# Mutating a minibinder against a chemoreceptor zinc-binding domain

The surface covered by the binder was mostly helical, a stretch of nonpolar side chains interspersed with charged and polar ones. It belonged to a chemoreceptor zinc-binding domain-containing protein from Nitrosomonadales. All structures and binding effects described here, however plausible, were computed and not measured.

Target sequence: MGFFSRLFGHDEHDEEHRENIRKSIRSEINIAECIDAHMKWKGRLQSYLEGTSKEQLDPMVICRDDQCVLGKWIHGAALNYFHNDEGFHKLRSDHANFHFVAGSIVKKVQEKDLAGSDALLKSEYARASRDVIQDLTELNKHLQQSDM

Starting binder sequence: QQSLVEMGLSNAELSRVAMKREYEQNIKLSDIKIRHARKRGASEEEIRALQADRRRVQAEMEAFLASQ

Co-folded model of the target and the binder:
Amino acid sequence: MGFFSRLFGHDEHDEEHRENIRKSIRSEINIAECIDAHMKWKGRLQSYLEGTSKEQLDPMVICRDDQCVLGKWIHGAALNYFHNDEGFHKLRSDHANFHFVAGSIVKKVQEKDLAGSDALLKSEYARASRDVIQDLTELNKHLQQSDM
Amino acid sequence: QQSLVEMGLSNAELSRVAMKREYEQNIKLSDIKIRHARKRGASEEEIRALQADRRRVQAEMEAFLASQ
Repeated sequence: MGFFSRLFGHDEHDEEHRENIRKSIRSEINIAECIDAHMKWKGRLQSYLEGTSKEQLDPMVICRDDQCVLGKWIHGAALNYFHNDEGFHKLRSDHANFHFVAGSIVKKVQEKDLAGSDALLKSEYARASRDVIQDLTELNKHLQQSDM
Repeated sequence: QQSLVEMGLSNAELSRVAMKREYEQNIKLSDIKIRHARKRGASEEEIRALQADRRRVQAEMEAFLASQ
């Protein structure tokens, strides 16, 4: 069974309730925007590592998973729907790991550990980014289940 | 690269395009890793391992796209 099972099913008695939940979530968060925002981080981190970026990045800010639009929703409104949902737990965990690894990369650059930073970007970060994007596309599929 | 929002994608299209882009970005990182390893004179064994990793990511992307 996939993630976010509360958002779909064939029980006609509860379909109106499920659609109301889906509508509420669609009004609270734009999944494509969240994916766009998180995908931009690879380029930002690569440029920062290479020294071609003028950004002043703070790893203590970046490592927080509750400051971005997606993070605010995960730690706020999303809890109204997904308190014990395995798919939501995975999304929250993967998103926290995404921010932790991104912050770790920036910290290693500032500590002059460029080899370590590069290794993180091409291994742990690549996996963390893939996992978050995958979780978001799974959530989106269930938000739009009426199209199926 | 055009943002996913600007493309106006359907739900099925969003999943396919986003994951394909994610895999393509990871393949680009693998290619950069291989290029840098060649420049520093890495062994044939190290280069083959990096190429195997690249092929694994490519195969994951192809399996995902086939499942859509």

The 68-residue minibinder met the target mainly through its N-terminal loop and first helix. The loop lay against target A32, E33, I35 and D36, while the helix ran from target Q144 past I133 and K42 to K122. Each step altered the baseline, meaning the best design up to that point, and every mutation was in the binder.

Step 1. The first mutations were V5A/K33R, and predicted affinity for the target improved. In the loop, A5 kept the valine's packing against target A32 and E33 and its backbone hydrogen bond to D36. In the first helix, R33 rested against target K122 as the lysine had. Binder S3 gained a hydrogen bond to target D36, which may have helped, but the contributions of the two mutations could not be separated. Both passed into the baseline.

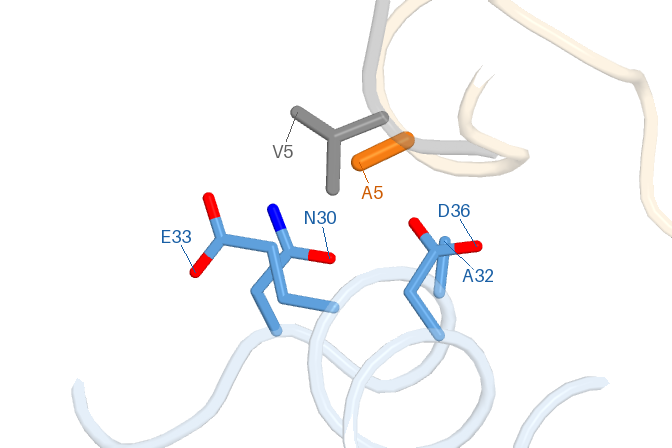
V5A beside target N30, A32, E33 and D36, with the old side chain in gray, the new one in orange and target residues in blue. Here and below, any dashes link polar atoms that lie close in one sampled model; the text follows the consensus of the predictions, so the two can differ.

Step 2. Once L14S was introduced, the predicted interaction weakened sharply. L14, in the first helix, had nestled against target A32, I35 and N140, and the serine variant could not be placed reliably on the target. A small polar side chain presumably left this largely nonpolar patch uncovered. Leucine was retained.

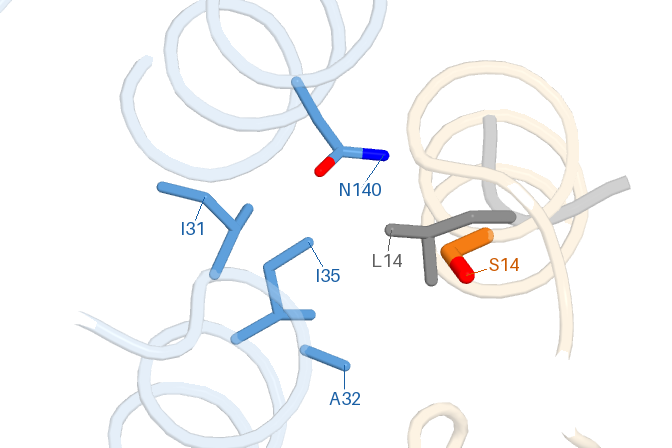
L14S laid onto the earlier design's pose, with target I31, A32, I35 and N140.

Step 3. Computed affinity after E22R was greatly reduced. From the middle of the first helix, E22 had formed a salt bridge with target K42, made hydrogen bonds to S129 and the R130 backbone, and lain against I133. No dependable binding arrangement emerged with arginine, probably because a longer, positive side chain fitted poorly between target K42 and R130. The baseline kept its glutamate.

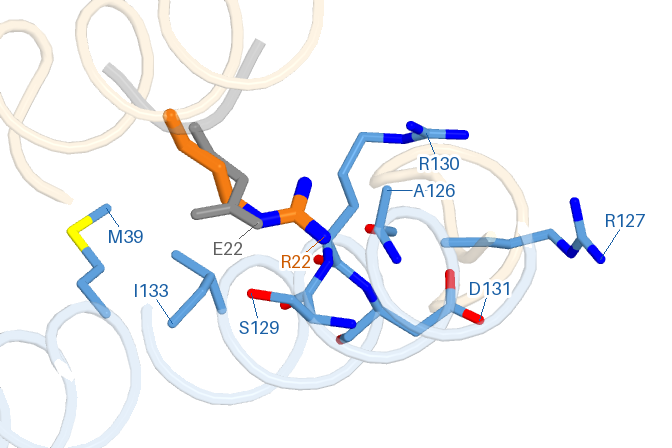
E22R laid onto the earlier design's pose, among target residues including M39, S129, R130 and I133.

Step 4. A18G, when placed in the baseline, shifted predicted binding strongly for the worse. A18, also in the first helix, had only grazed target I35, M39, I133 and T137, yet without its methyl group the binder's position became uncertain. Such light contacts hardly explained the loss. Glycine may have left a cavity or, being more flexible, destabilized the helix, and it was not carried forward.

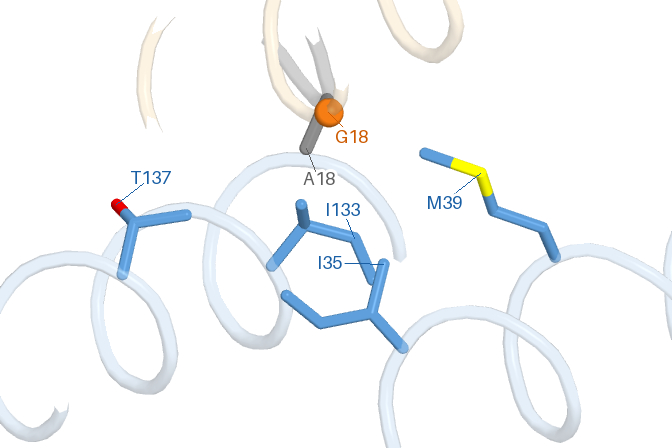
A18G with target I35, M39, I133 and T137.

Step 5. L14K was predicted to impair binding severely. The variant gave no convincing complex to compare with leucine's packing against target A32, I35 and N140. Lysine offered much more hydrocarbon than serine, but its charged tip was probably costly to bury at this patch. The baseline stood.

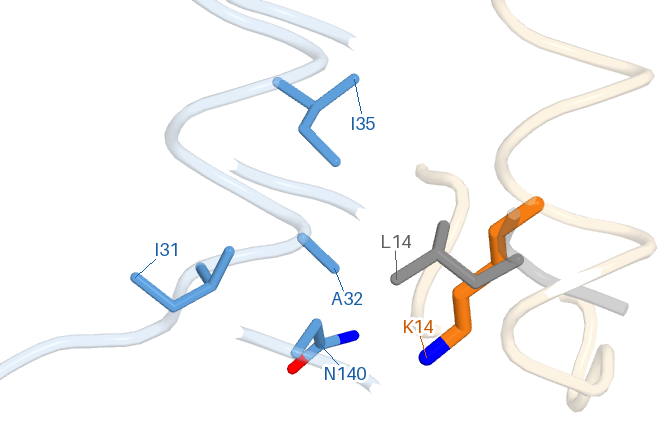
L14K with target I31, A32, I35 and N140.

Step 6. According to the model, L14V greatly impaired recognition of the target. Valine preserved the nonpolar character of the position, but again the binder could not be positioned with confidence. Valine is shorter than leucine and branches next to the backbone, so it may have fallen short of target A32 and I35 or suited the helix less well. Together, the substitutions suggested that shape mattered as well as hydrophobicity, and L14 stayed.

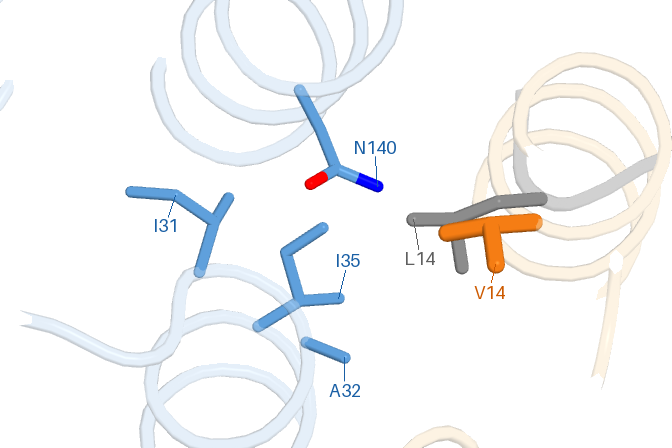
L14V with target I31, A32, I35 and N140.

Step 7. The next variant carried L4T/E22L, and its predicted affinity fell steeply. In the loop, L4 had touched target I35, D36 and M39, and threonine offered them less nonpolar surface. Leucine at binder position 22 could reproduce neither the salt bridge to target K42 nor the hydrogen bond to S129. The resulting complex was too uncertain to interpret, and either mutation could have been responsible. Neither was kept.

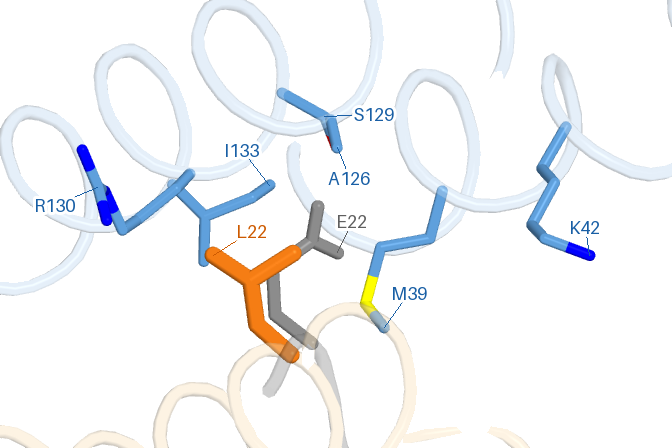
E22L with target M39, K42, A126, S129, R130 and I133.

Step 8. Once L29V/R33K was introduced, the modelled interaction weakened. L29, in the first helix, had spanned target K42 and K122, whereas valine reached only K122. The restored K33 still met target K122. Elsewhere, binder N26 lost its packing against target A126, and binder I32 parted from target K122. Looser packing along this stretch was a reasonable explanation, though it could not be assigned to one mutation. The pair was set aside.

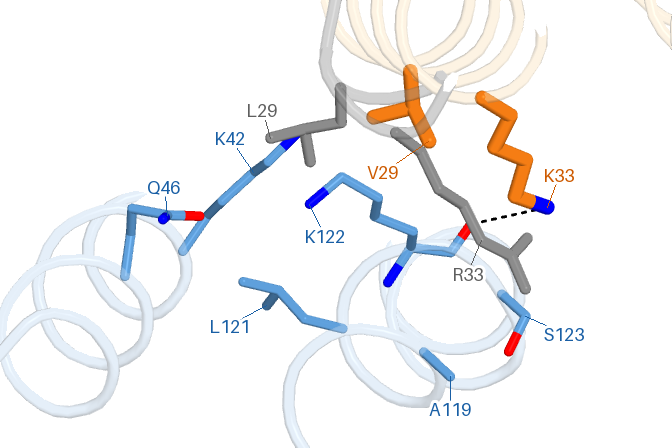
L29V/R33K with target K42, Q46, A119, L121, K122 and S123.

Step 9. Predicted affinity after A18V was much lower. Alanine had sat lightly against target I35, M39, I133 and T137, but the larger valine yielded no trustworthy placement. Read alongside A18G, this suggested a close approach with room for a methyl group and little more. Glycine and valine also both form helices less readily than alanine, which remained in the baseline.

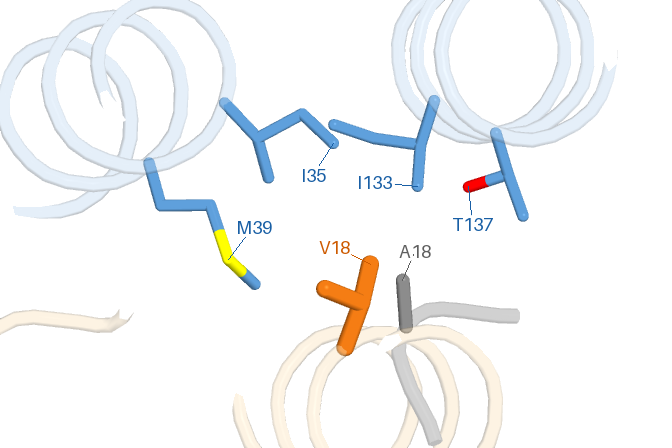
A18V with target I35, M39, I133 and T137.

Step 10. S15K, when placed in the baseline, shifted predicted binding strongly for the better. This first-helix position lay against target T137 before and after, and the visible changes occurred elsewhere. Binder N11 gained hydrogen bonds to the backbone of target T137 and K141, and exchanged its packing against Q144 for a hydrogen bond from its own backbone. Binder M19 and N26 lost packing against target Q134 and A126, respectively. Lysine may have helped indirectly by seating the start of the helix better, and it joined the baseline.

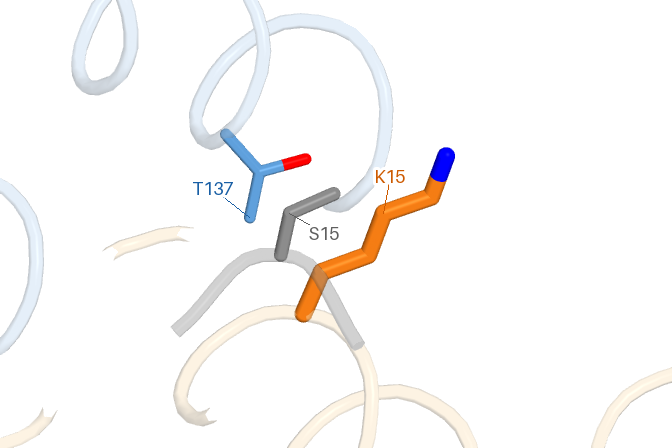
S15K with target T137.

Step 11. K15Q was predicted to weaken binding greatly. Glutamine maintained the contact with target T137 and added hydrogen bonds to T137 and E138. However, binder N11 lost its hydrogen bonds with target T137 and Q144, and binder L14 traded packing against target T137 for N140. The new bonds apparently did not make up for these changes or for the missing positive charge, so K15 was retained.

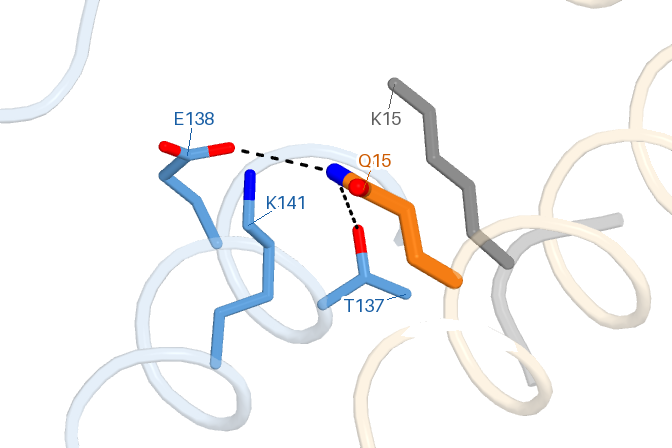
K15Q with target T137, E138 and K141.

Step 12. In the model, Q25Y severely impaired recognition of the target. Q25, in the first helix, had leaned on target K42, whereas the tyrosine met target H75, L79 and R92 in a different binding pose. The aromatic ring may have been too bulky for the original arrangement, and the mutation was dropped.

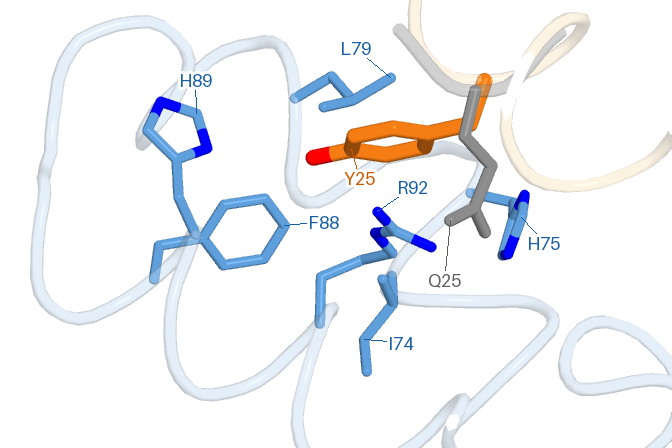
Q25Y, with the old binder laid onto the new pose, beside target I74, H75, L79, F88, H89 and R92.

Step 13. D53N followed, and computed affinity worsened greatly. At this position in the second helix, both side chains only brushed target K122. Some contacts formed elsewhere, but binder N11 lost hydrogen bonds with target T137 and Q144, and binder L14 drew away from target T137. Removing a negative charge near a lysine may have cost some attraction, although the direct contacts did not explain so large an effect. The baseline kept D53.

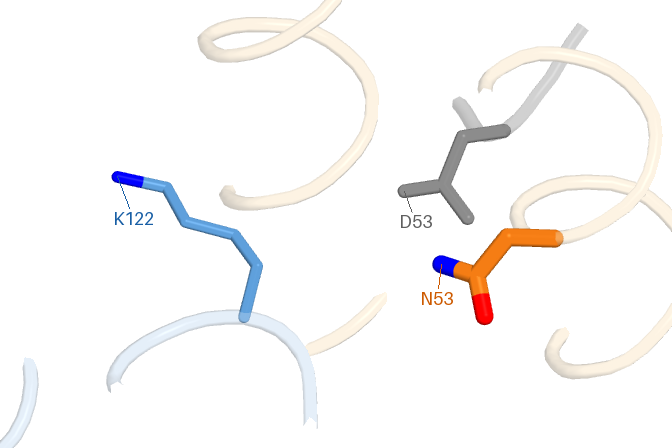
D53N with target K122.

Step 14. Once L4A was introduced, the predicted interaction became far weaker. L4 had lain against target I35 and D36, with a backbone hydrogen bond to the latter, and the variant had no reliable bound position. Alanine could in principle make the same backbone bond, so the result pointed to leucine's nonpolar bulk as an anchor for the loop. That reading also fitted step 7, and L4 stayed.

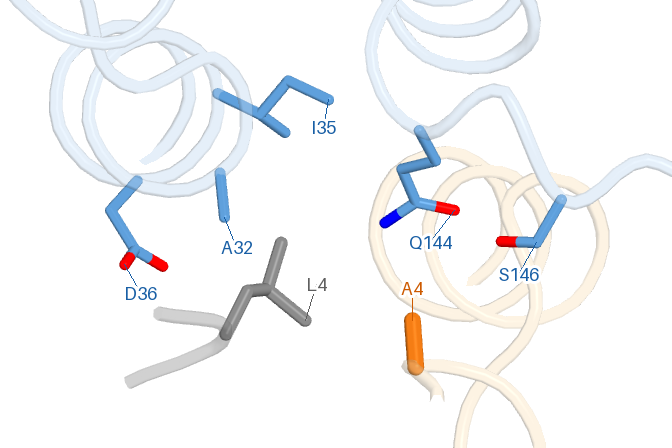
L4A laid onto the earlier design's pose, with target A32, I35, D36, Q144 and S146.

Step 15. Modelled affinity after A5P/A18L was greatly reduced. No credible complex was obtained, and either mutation could have contributed. Proline lacks the amide hydrogen that binder A5 presumably donated to target D36. Leucine, like valine before it, may have crowded the place where binder A18 skimmed target I35 and I133. Both alanines were retained.

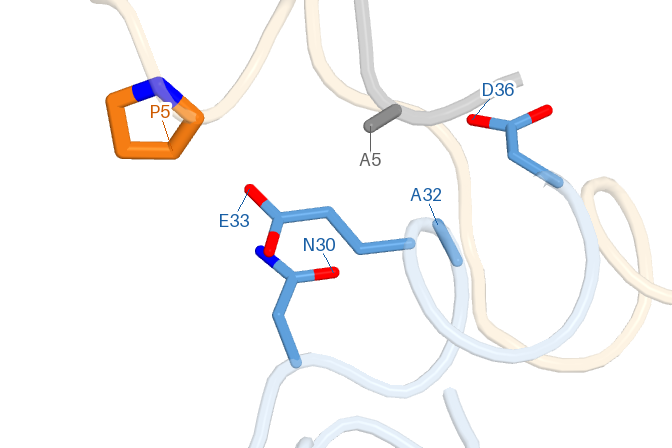
A5P laid onto the earlier design's pose, with target N30, A32, E33 and D36.

Step 16. M19Y/N26W, when placed in the baseline, made predicted binding much less favorable. In the first helix, Y19 kept methionine's contacts with target R130 and I133, reached Q134 and formed a hydrogen bond to the R130 backbone. Binder N26 had scarcely met target A126, whereas tryptophan spread across K42, L121, K122, Y125 and A126. Binder R33 gained a salt bridge to target D118 but approached the like charge of K122, and binder E22 lost packing against target S129. Repulsion or crowding may have outweighed the added contacts, although the cause remained unclear. Neither mutation was kept.

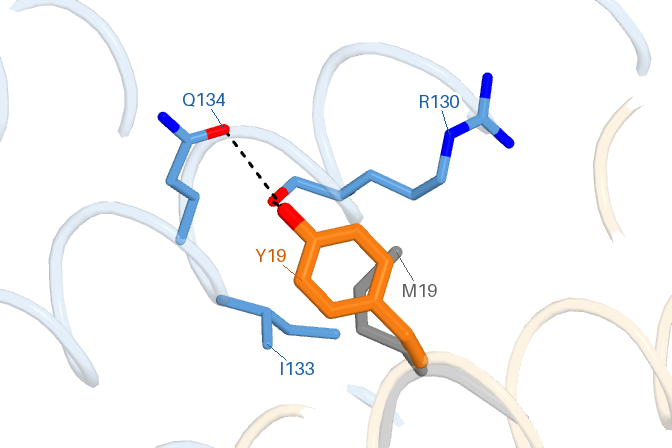
M19Y with target R130, I133 and Q134.

Step 17. K28R probably made little difference to predicted binding. The lysine, in the first helix, had hardly reached target Q46, while arginine lay against it and formed a hydrogen bond. Binder R35 also gained a salt bridge with target E50. Polar contacts must compete with water, which may explain why these brought no clear benefit. The baseline was left unchanged.

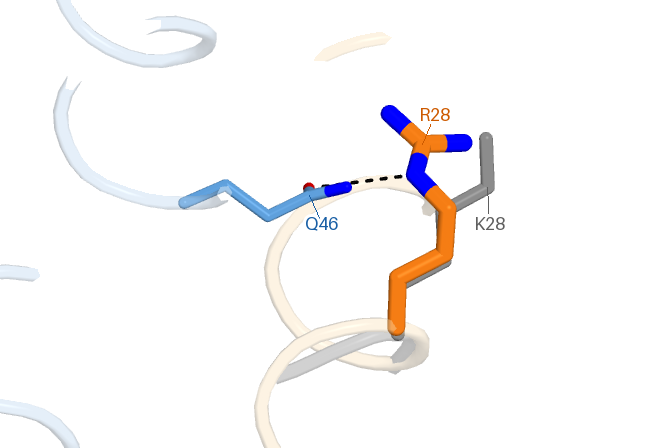
K28R with target Q46.

Step 18. According to the model, H36K enhanced recognition of the target. Late in the first helix, histidine had made only glancing contact with target L49, whereas lysine formed a salt bridge with E50. Its length and dependable positive charge plausibly suited that carboxylate. Binder N26 and L29 also engaged target K42, and binder M19 regained target Q134, although packing was lost between binder E22 and target S129 and between binder I32 and target E50. H36K was carried forward.

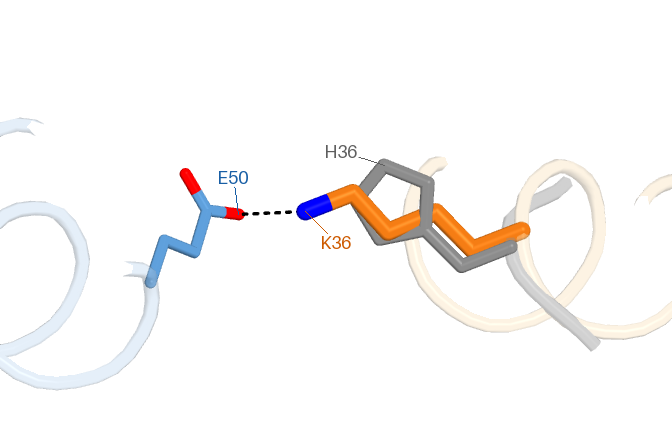
H36K, with the old binder laid onto the new pose, beside target E50.

Step 19. The next variant carried N11Q, and its predicted affinity worsened greatly. Near the start of the first helix, N11 had fitted against target T137, N140 and K141. It had formed hydrogen bonds to N140 and the T137 backbone, while its own backbone bonded to target Q144. With glutamine, the binder could not be placed with any certainty. The amide group was the same, but one extra methylene may have pushed it out of register with these partners. The baseline kept N11.

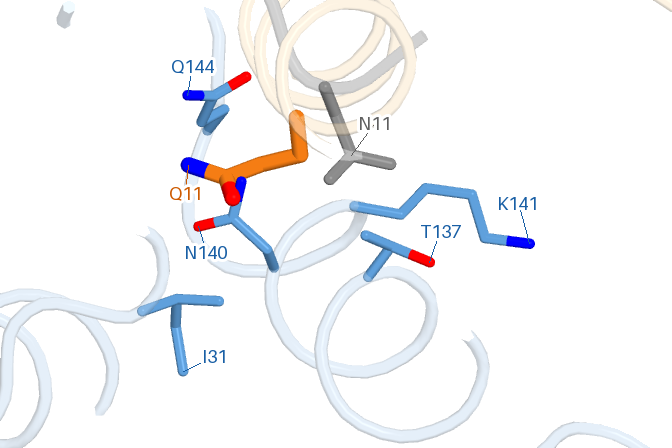
N11Q laid onto the earlier design's pose, with target I31, T137, N140, K141 and Q144.

The best design in the series was that of step 18, which carried V5A/S15K/K33R/H36K. It was predicted to bind far better than the starting design, and its interface was modelled with confidence.

Final binder sequence: QQSLAEMGLSNAELKRVAMKREYEQNIKLSDIRIRKARKRGASEEEIRALQADRRRVQAEMEAFLASQ

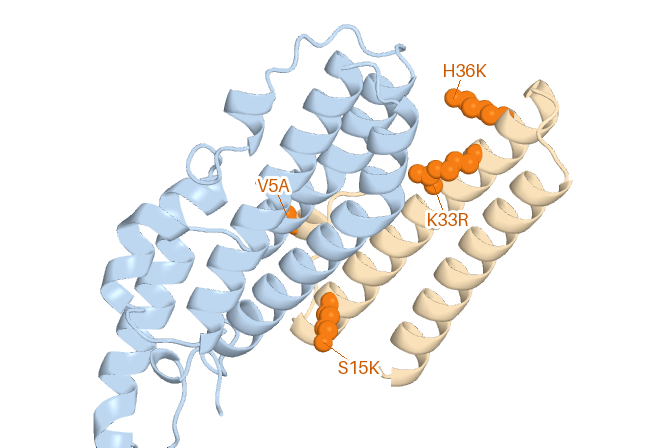
The whole final complex, with the target in pale blue, the binder in pale orange and the side chains that differ from the start as orange spheres.

For this target, the predictions favored closely fitted nonpolar side chains around its I35: leucine at binder positions 4 and 14, and alanine at 18. In the final design, the backbone of binder L4 and A5 held target D36 through hydrogen bonds, while binder M19, Y23 and L29 extended the packing along the first helix.

Among polar positions, they favored asparagine at 11 and lysine at 15, both beside target T137. They also favored complementary charges, with binder E22 facing target K42, binder K36 facing target E50 and binder D53 facing target K122. Binder R33 paired with target D118, though its effect was never isolated.

The predictions argued against resizing binder positions 11 and 18, shrinking either anchoring leucine, placing a polar residue at 14, reversing the charge at 22 or removing it at 15 or 53. Aromatic replacements also fared poorly, at 25 alone and at 19 and 26 together, even where they added contacts.